Changes to a minibinder against ribonuclease H

The target is ribonuclease H from Bacillales: MLEIYIDGATLGENGKSAASFIAKNKHVCIEGYTYIGEASNHEAEFHALLFALTTLKDNYQSEILSIRSDSQIVVDTVEKAYTKNSTFLKYYDAIKELMGYFPHVFIKWIPDKENKRADALARKGLLTETTVIQSCS

The starting minibinder is: QNHPPKKGVIKTKKNTYYLYFKDGKFKLKRGKEIKIVDVKMLKNDIAILKLKGYKPLKFKWHPLFSPMWNVMIALLRILRNQ

Backbone model:
């Protein structure tokens, strides 16, 4: 099982955006951040989930994923397998495809105060405007 | 819009790679070596990535996401153990 924290960060309503993830267990710690350009804060949160799943897909297909997000919209969309919003639906369709590579994917909501490290990584993506994937320090 | 090009960094155990977009092409730098990352779009959001010295890679292109991000993620599949 991998524990995964995701977060998005956006300047203003539809400004510069970035996404982050941290994936860990007692043997593995992988983290990343990615600049995604201009997006809404909700889009950045969906991007964060997509970024995590895409990065983990090739080497961690045998793992059960336990995902934590402080975005109620992302958590609700994934738990219900549904959204009325056509933009969010396109993100969810890509996410659904990627989740199919893993035996099980669980998601739960967490408060933002419990997601501070993922927030710091997403902000680093904003400041640097780069994409980095690395072992956790 | 994604103009000008954005940069990507891929760090592996042995190498650091810099991905950037210049002159209408993605370029991958490792130290002094620069290679062109050739990306060709096929039907149904499938793309082929070609990088000299590696097998061509077919991958799913996500049109809602930046070209840099799509190429970066595909390169991670090729370069992870490099």
């Amino acid at each position: 099982m991998l524990e995964i924290y995701i977060d998005g960060a956006t300047l203003g309503e539809n400004g510069k955006s970035a996404a982050s993830f941290i994936a860990k267990n007692k043997h593995v710690c992988i983290e990343g951040y990615t600049y995604i350009g201009e997006a809404s804060n909700h889009e950045a949160e969906f991007h964060a989930l997509l970024f995590a799943l895409t990065t983990l897909k090739d080497n961690y297909q045998s793992e059960i994923l336990s995902i934590r997000s402080d975005s109620q919209i992302v958590v609700d969309t994934v738990e219900k397998a549904y959204t009325k919003n056509s933009t969010f639906l396109k993100y969810y369709d890509a996410i659904k495809e990627l989740m199919g590579y893993f035996p099980h994917v669980f998601i739960k909501w967490i408060p933002d105060k419990e997601n501070k490290r993922a927030d710091a990584l997403a902000r680093k993506g904003l400041l640097t405007e780069t994409t980095v994937i690395q072992s956790c320090s | 819009q994604n103009h000008p090009p954005k940069k990507g960094v891929i760090k592996t155990k042995k190498n650091t790679y810099y991905l950037y977009f210049k002159d209408g092409k993605f370029k991958l730098k490792r130290g002094k070596e620069i290679k062109i990352v050739d990306v060709k779009m096929l039907k149904n959001d499938i793309a082929i990535l070609k990088l000299k010295g590696y097998k061509p890679l077919k991958f799913k292109w996500h049109p809602l996401f930046s070209p840099m991000w799509n190429v970066m993620i595909a390169l991670l599949r090729i370069l992870r153990n490099q």

All structures and effects on binding described here are computed, not measured, and may be mistaken.

What happens when the binder takes p.Lys60Tyr in its seventh strand and p.Arg80Tyr in its helix?

Result: The pair is predicted to diminish binding. Two positive side chains become aromatic, but neither design has a reliable placement on the target, so contacts cannot explain the decline.

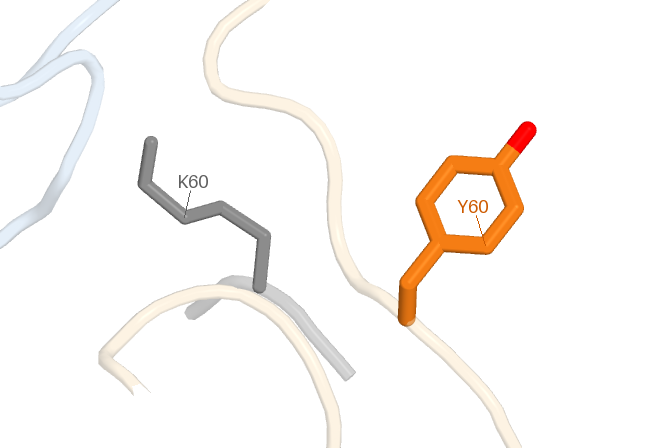
The p.Lys60Tyr change, old binder superimposed on the new pose, with the old side chain gray, the new one orange and no target residue (blue elsewhere) near enough to draw. Only one of the repeated predictions is pictured each time, with dashes for its possible hydrogen bonds; some don't hold up in repeat predictions, and the text doesn't count them.

How does p.Lys7Tyr, in the binder's opening loop, compare with the start?

Result: Predicted binding is essentially unchanged. Where the binder sits remains uncertain with either lysine or tyrosine, and the start is retained.

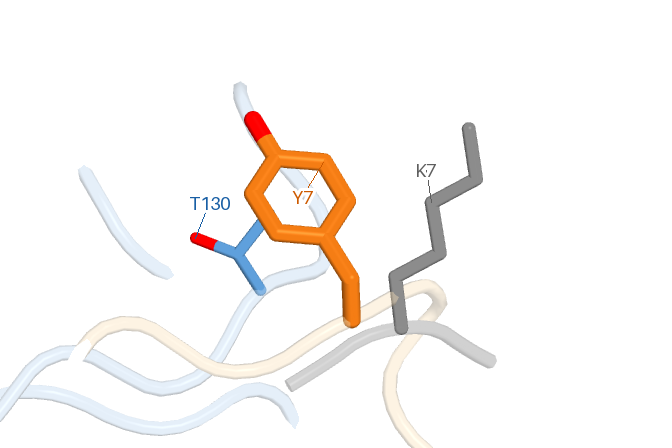
The p.Lys7Tyr change beside target Thr130.

What does p.Ile73Gln do in the binder's helix?

Result: It makes little difference to predicted binding and is not kept. Unlike the start, this mutant has a defined pose, with glutamine resting against target Thr54 and Thr55 and hydrogen bonding to the latter. Those contacts bring no clear advantage.

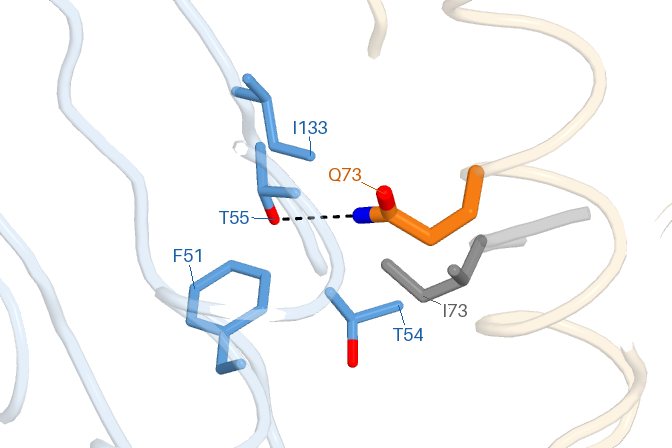
The p.Ile73Gln change with target Phe51, Thr54, Thr55 and Ile133.

How does p.Val9Asn fare in the binder's first strand?

Result: This change is predicted to diminish binding. Asparagine generally suits strands less well than valine, which may matter, but neither design is placed firmly enough to compare contacts.

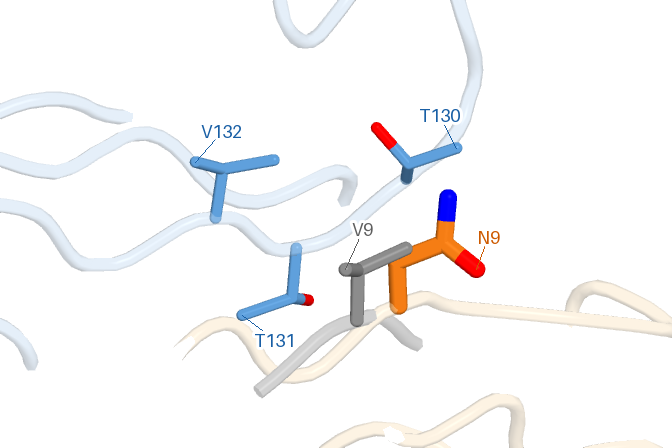
The p.Val9Asn change near target Thr130, Thr131 and Val132.

What follows from p.Met72Leu in the binder's helix?

Result: Binding is expected to stay about level. Exchanging one hydrophobic side chain for another leaves the pose unresolved, and the start remains the best design so far.

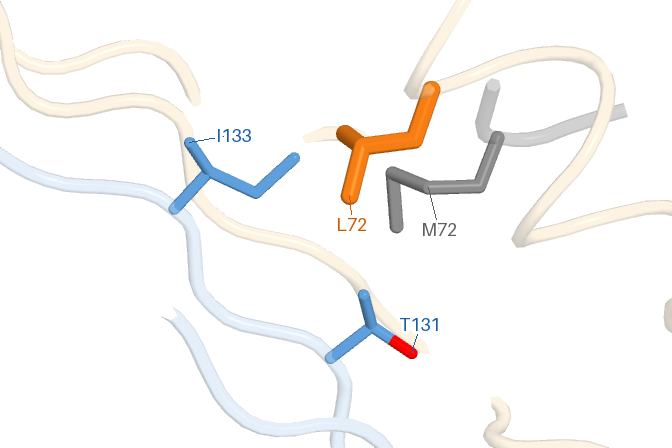
The p.Met72Leu change with target Thr131 and Ile133.

What about p.Trp69Thr, a turn earlier in the same helix?

Result: It is predicted to boost binding greatly and is carried forward. The previously unsettled binder now has a defined pose, in which Thr69 hydrogen bonds to target Thr34 and Thr131 and lies against target Phe51. A small side chain with both a hydroxyl and a methyl group probably suits this partly polar site, where tryptophan may be too bulky.

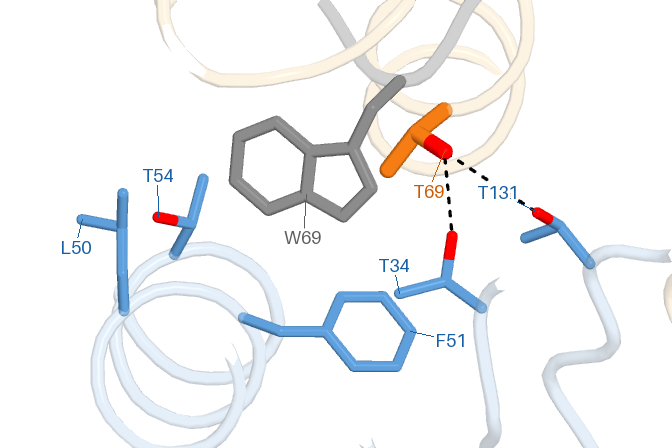
The p.Trp69Thr change among target Thr34, Leu50, Phe51, Thr54 and Thr131.

With Thr69 in the binder, what do p.His62Tyr in a loop and p.Leu76Phe in the helix do?

Result: Together they are predicted to diminish binding sharply. Binder His62 touches target Thr54 and binder Leu76 touches target Ile133 beforehand, whereas the mutant cannot be placed reliably. Either larger ring might crowd the interface, but their effects cannot be separated.

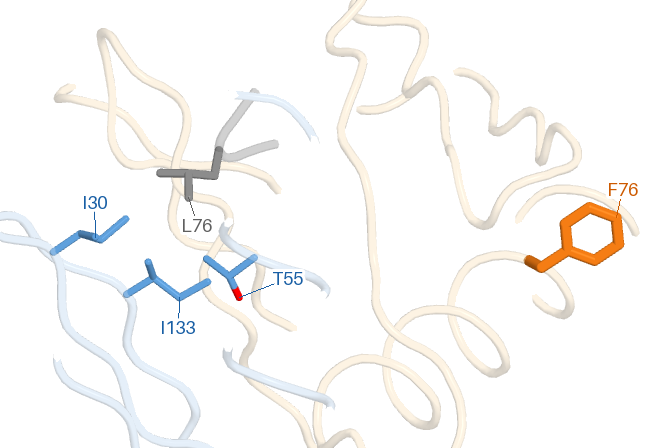
The p.Leu76Phe change, overlaid on the earlier pose, with target Ile30, Thr55 and Ile133.

How does the best design so far respond to p.Met72Thr in its helix?

Result: Predicted binding is greatly diminished. Methionine lies along target strand residues Thr131, Val132 and Ile133, and with threonine the pose becomes uncertain. In this particular sequence, the binder may depend on methionine's longer reach.

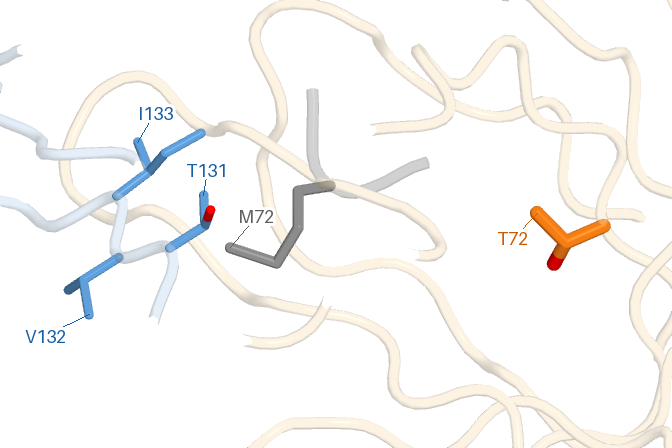
The p.Met72Thr change, overlaid on the earlier pose, with target Thr131, Val132 and Ile133.

What is the effect of p.Lys60Arg in the binder's seventh strand?

Result: No appreciable shift in binding is predicted, so lysine stays. It only grazes target Glu97, while arginine forms a salt bridge there. Binder Leu76, however, loses its contact with target Ile133, perhaps offsetting the new charge pair.

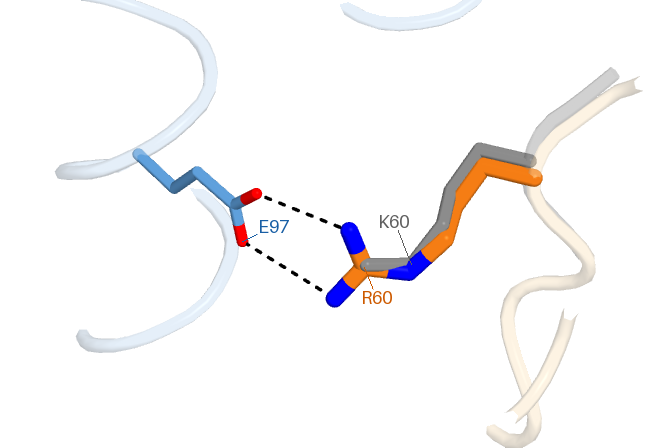
The p.Lys60Arg change beside target Glu97.

What comes of p.Pro5Asp in the binder's opening loop?

Result: The change is predicted to diminish binding severely. Proline nestles against target Tyr35 and Thr130, but the mutant has no dependable pose. A rigid, nonpolar ring probably suits the tyrosine surface better than a charged carboxylate does.

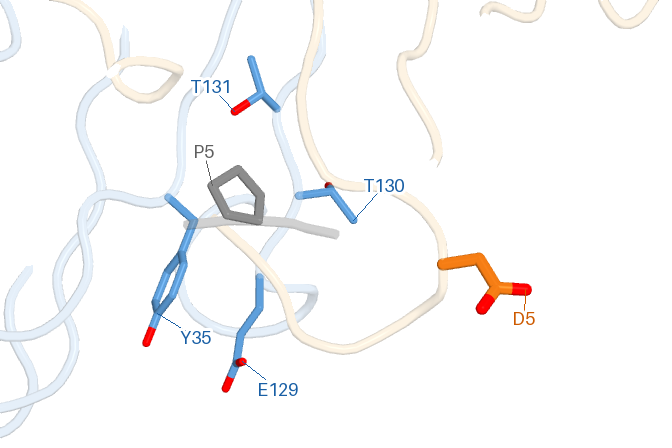
The p.Pro5Asp change, overlaid on the earlier pose, with target Tyr35, Glu129, Thr130 and Thr131.

How do p.Lys6Tyr in that loop and p.Met72Ser in the helix act together?

Result: They are expected to diminish binding strongly, and the pose is again uncertain. Binder Lys6 only brushes target Glu129, while binder Met72 spans target Thr131 to Ile133. Shortening methionine may be enough to explain this, as with threonine in the same background, though tyrosine could contribute.

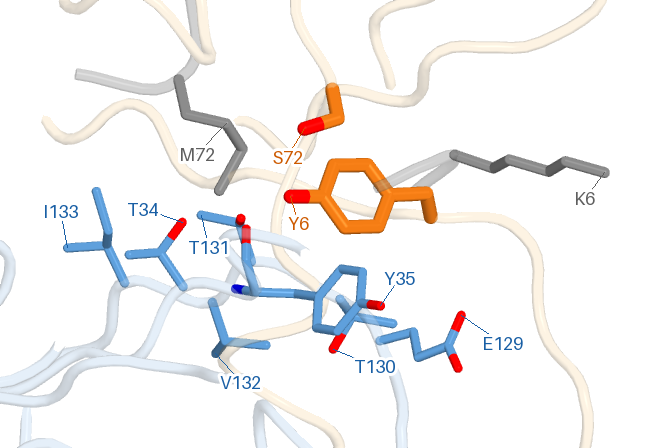
The p.Met72Ser and p.Lys6Tyr changes, overlaid on the earlier pose, with target Thr34, Tyr35 and Glu129 through Ile133.

What does p.Leu76Ala do in the binder's helix?

Result: It is predicted to boost binding and joins Thr69 in the best design so far. Both leucine and alanine touch target Ile133, so the contacts alone do not explain the gain. Alanine favors helices, and its small size may let this one sit more comfortably against the target strand.

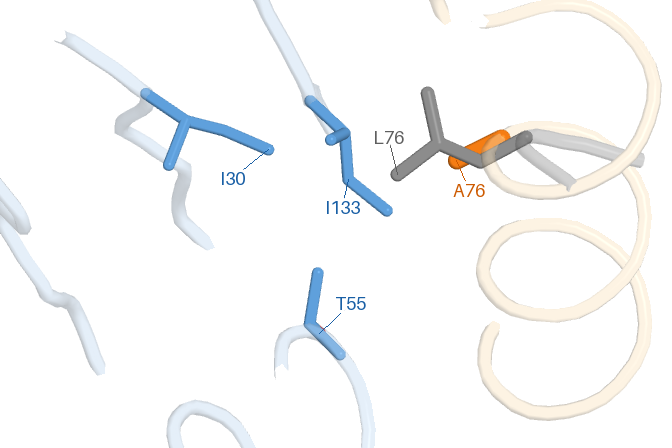
The p.Leu76Ala change with target Ile30, Thr55 and Ile133.

On that background, what happens with p.Tyr18Thr in the binder's second strand and p.Met72Thr in its helix?

Result: Predicted binding gets a boost, and both changes are kept. Binder position 18 has no consistent target contact before or after, and Thr72 keeps only target Thr131 of methionine's partners. Elsewhere, binder Lys6 gains a backbone hydrogen bond, packing and a salt bridge with target Glu129.

The earlier setback with p.Met72Thr suggests that context matters. Ala76, Thr18 or both may help the binder accommodate the shorter side chain, and neither new change can take the credit alone.

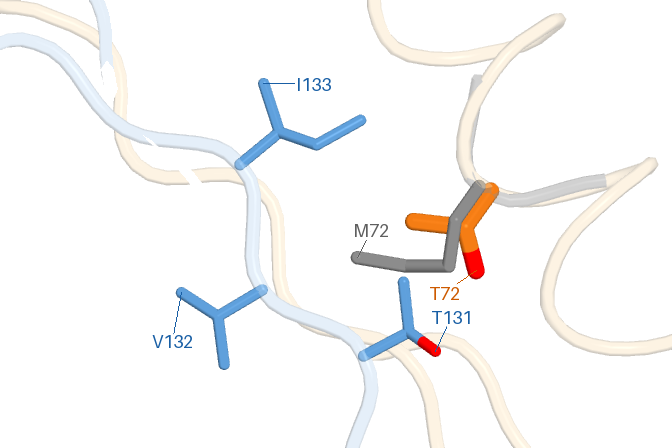
The p.Met72Thr change with target Thr131, Val132 and Ile133.

How does the binder fare with p.Phe65Met in the loop before its helix and p.Ile73Gln within the helix?

Result: Predicted binding holds steady, and neither change is adopted. Methionine keeps phenylalanine's contacts with target Leu50, Phe51 and Thr54 but loses His47. Glutamine preserves isoleucine's packing against target Phe51, Thr54 and Ile133, adding hydrogen bonds to Thr54, Thr55 and the Phe51 backbone. Binder His62 also reaches target Leu98. The cost of taking a polar amide out of water may cancel these gains.

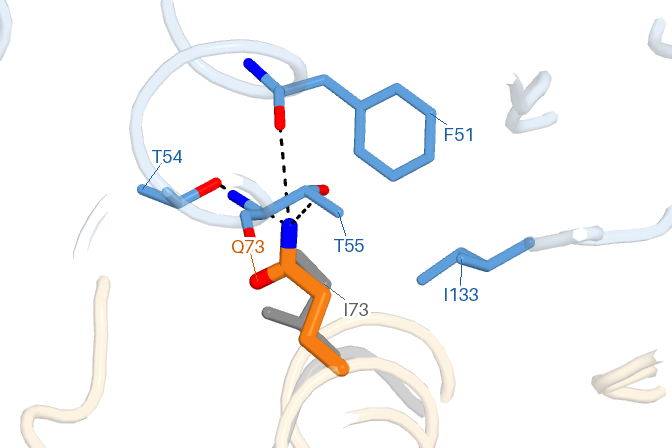
The p.Ile73Gln change among target Phe51, Thr54, Thr55 and Ile133.

What about the binder loop changes p.Pro4Leu and p.Leu64Phe?

Result: This mutant is predicted to diminish binding greatly. Binder Pro4 scarcely meets target Tyr35, while binder Leu64 fits against target Leu50, Lys90 and Tyr91. Afterward, no reliable pose remains. Phenylalanine may overfill that site, or losing proline may loosen the opening loop.

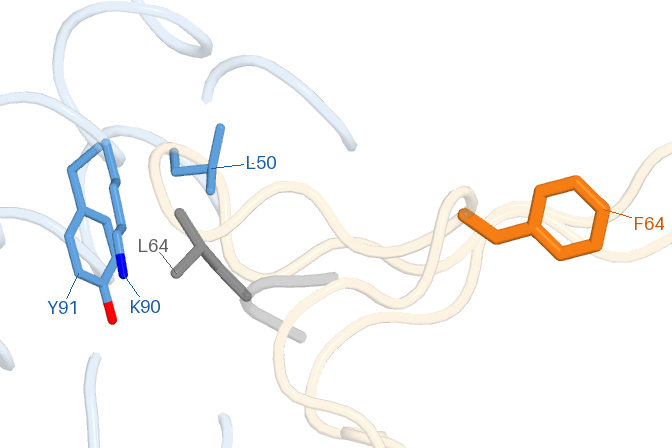
The p.Leu64Phe change, overlaid on the earlier pose, with target Leu50, Lys90 and Tyr91.

What does p.Thr72His do in the binder's helix?

Result: It is predicted to diminish binding. Threonine simply touches target Thr131, whereas histidine hydrogen bonds to its side chain and backbone and also reaches Val132 and Ile133. Binder Pro5 and Thr69 gain packing with target Thr131 and Thr34, respectively. Yet Thr69 loses its hydrogen bond and packing with target Thr131, and binder Ile73 loses target Ile133. The ring seems to gain contacts at its neighbors' expense.

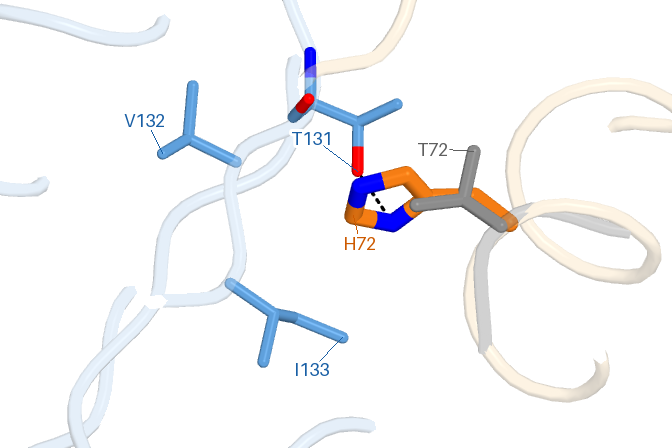
The p.Thr72His change with target Thr131, Val132 and Ile133.

What is the effect of p.His3Tyr and p.His62Lys, both in binder loops?

Result: Binding is predicted to stay much the same, so neither is kept. Either ring at binder position 3 only skims the target near Tyr35 and Gly37. Lysine retains histidine's contact with target Thr54 and adds Leu98, plausibly through its long hydrocarbon stem, without clear benefit.

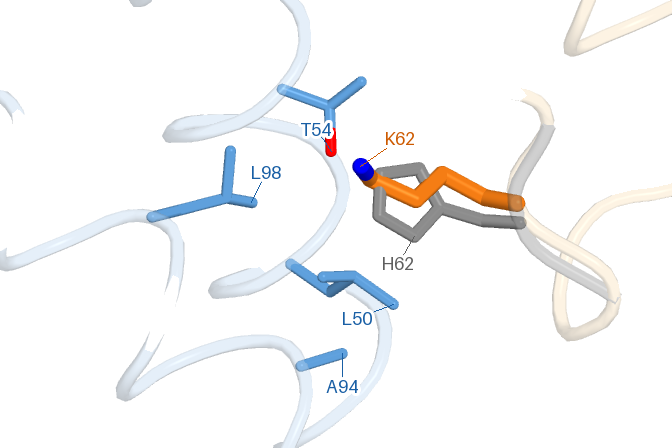
The p.His62Lys change with target Leu50, Thr54, Ala94 and Leu98.

The best design overall combines p.Tyr18Thr, p.Trp69Thr, p.Met72Thr and p.Leu76Ala, which together are predicted to boost binding greatly over the start and give a confidently modelled interface.

Its sequence is: QNHPPKKGVIKTKKNTYTLYFKDGKFKLKRGKEIKIVDVKMLKNDIAILKLKGYKPLKFKWHPLFSPMTNVTIALARILRNQ

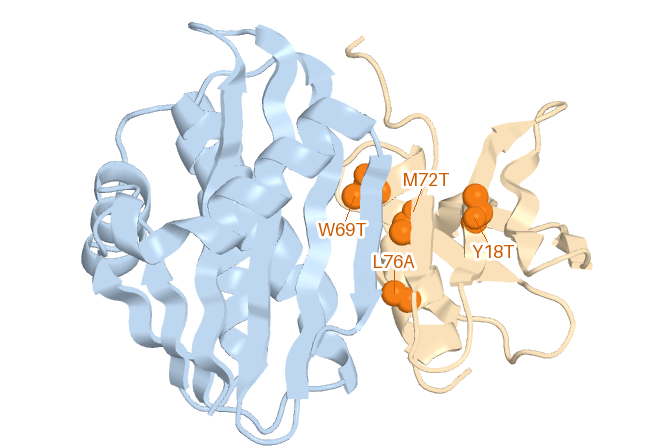
The final complex, target pale blue and binder pale orange, with side chains that differ from the start as orange spheres.

What does this target want from a binder?

The predictions favor a binder that pairs with the target's end strand while covering the neighboring helix. Binder Lys6, Lys7, Val9 and Lys11 make backbone hydrogen bonds along target Glu129 to Ser135, and binder Pro5 rests on target Tyr35. Hydrophobic binder residues Leu64, Phe65 and Ile73 cover the target patch around Leu50, Phe51 and Thr54. Further along, binder Arg77 forms a salt bridge with target Asp58, and binder Arg80 hydrogen bonds to target Asn59.

Where the binder helix faces the target strand, the predictions favor small side chains: above all threonine at 69 for hydrogen bonding, then alanine at 76. Threonine at 72 is favored only in the company of Ala76 and Thr18. They disfavor tryptophan at 69, histidine at 72, aspartate at 5 and asparagine at 9. Phenylalanine at 64 or 76 is also suspect, though each appears only alongside another change. Extra hydrogen bonds or salt bridges do not guarantee stronger predicted binding, especially when existing contacts are lost.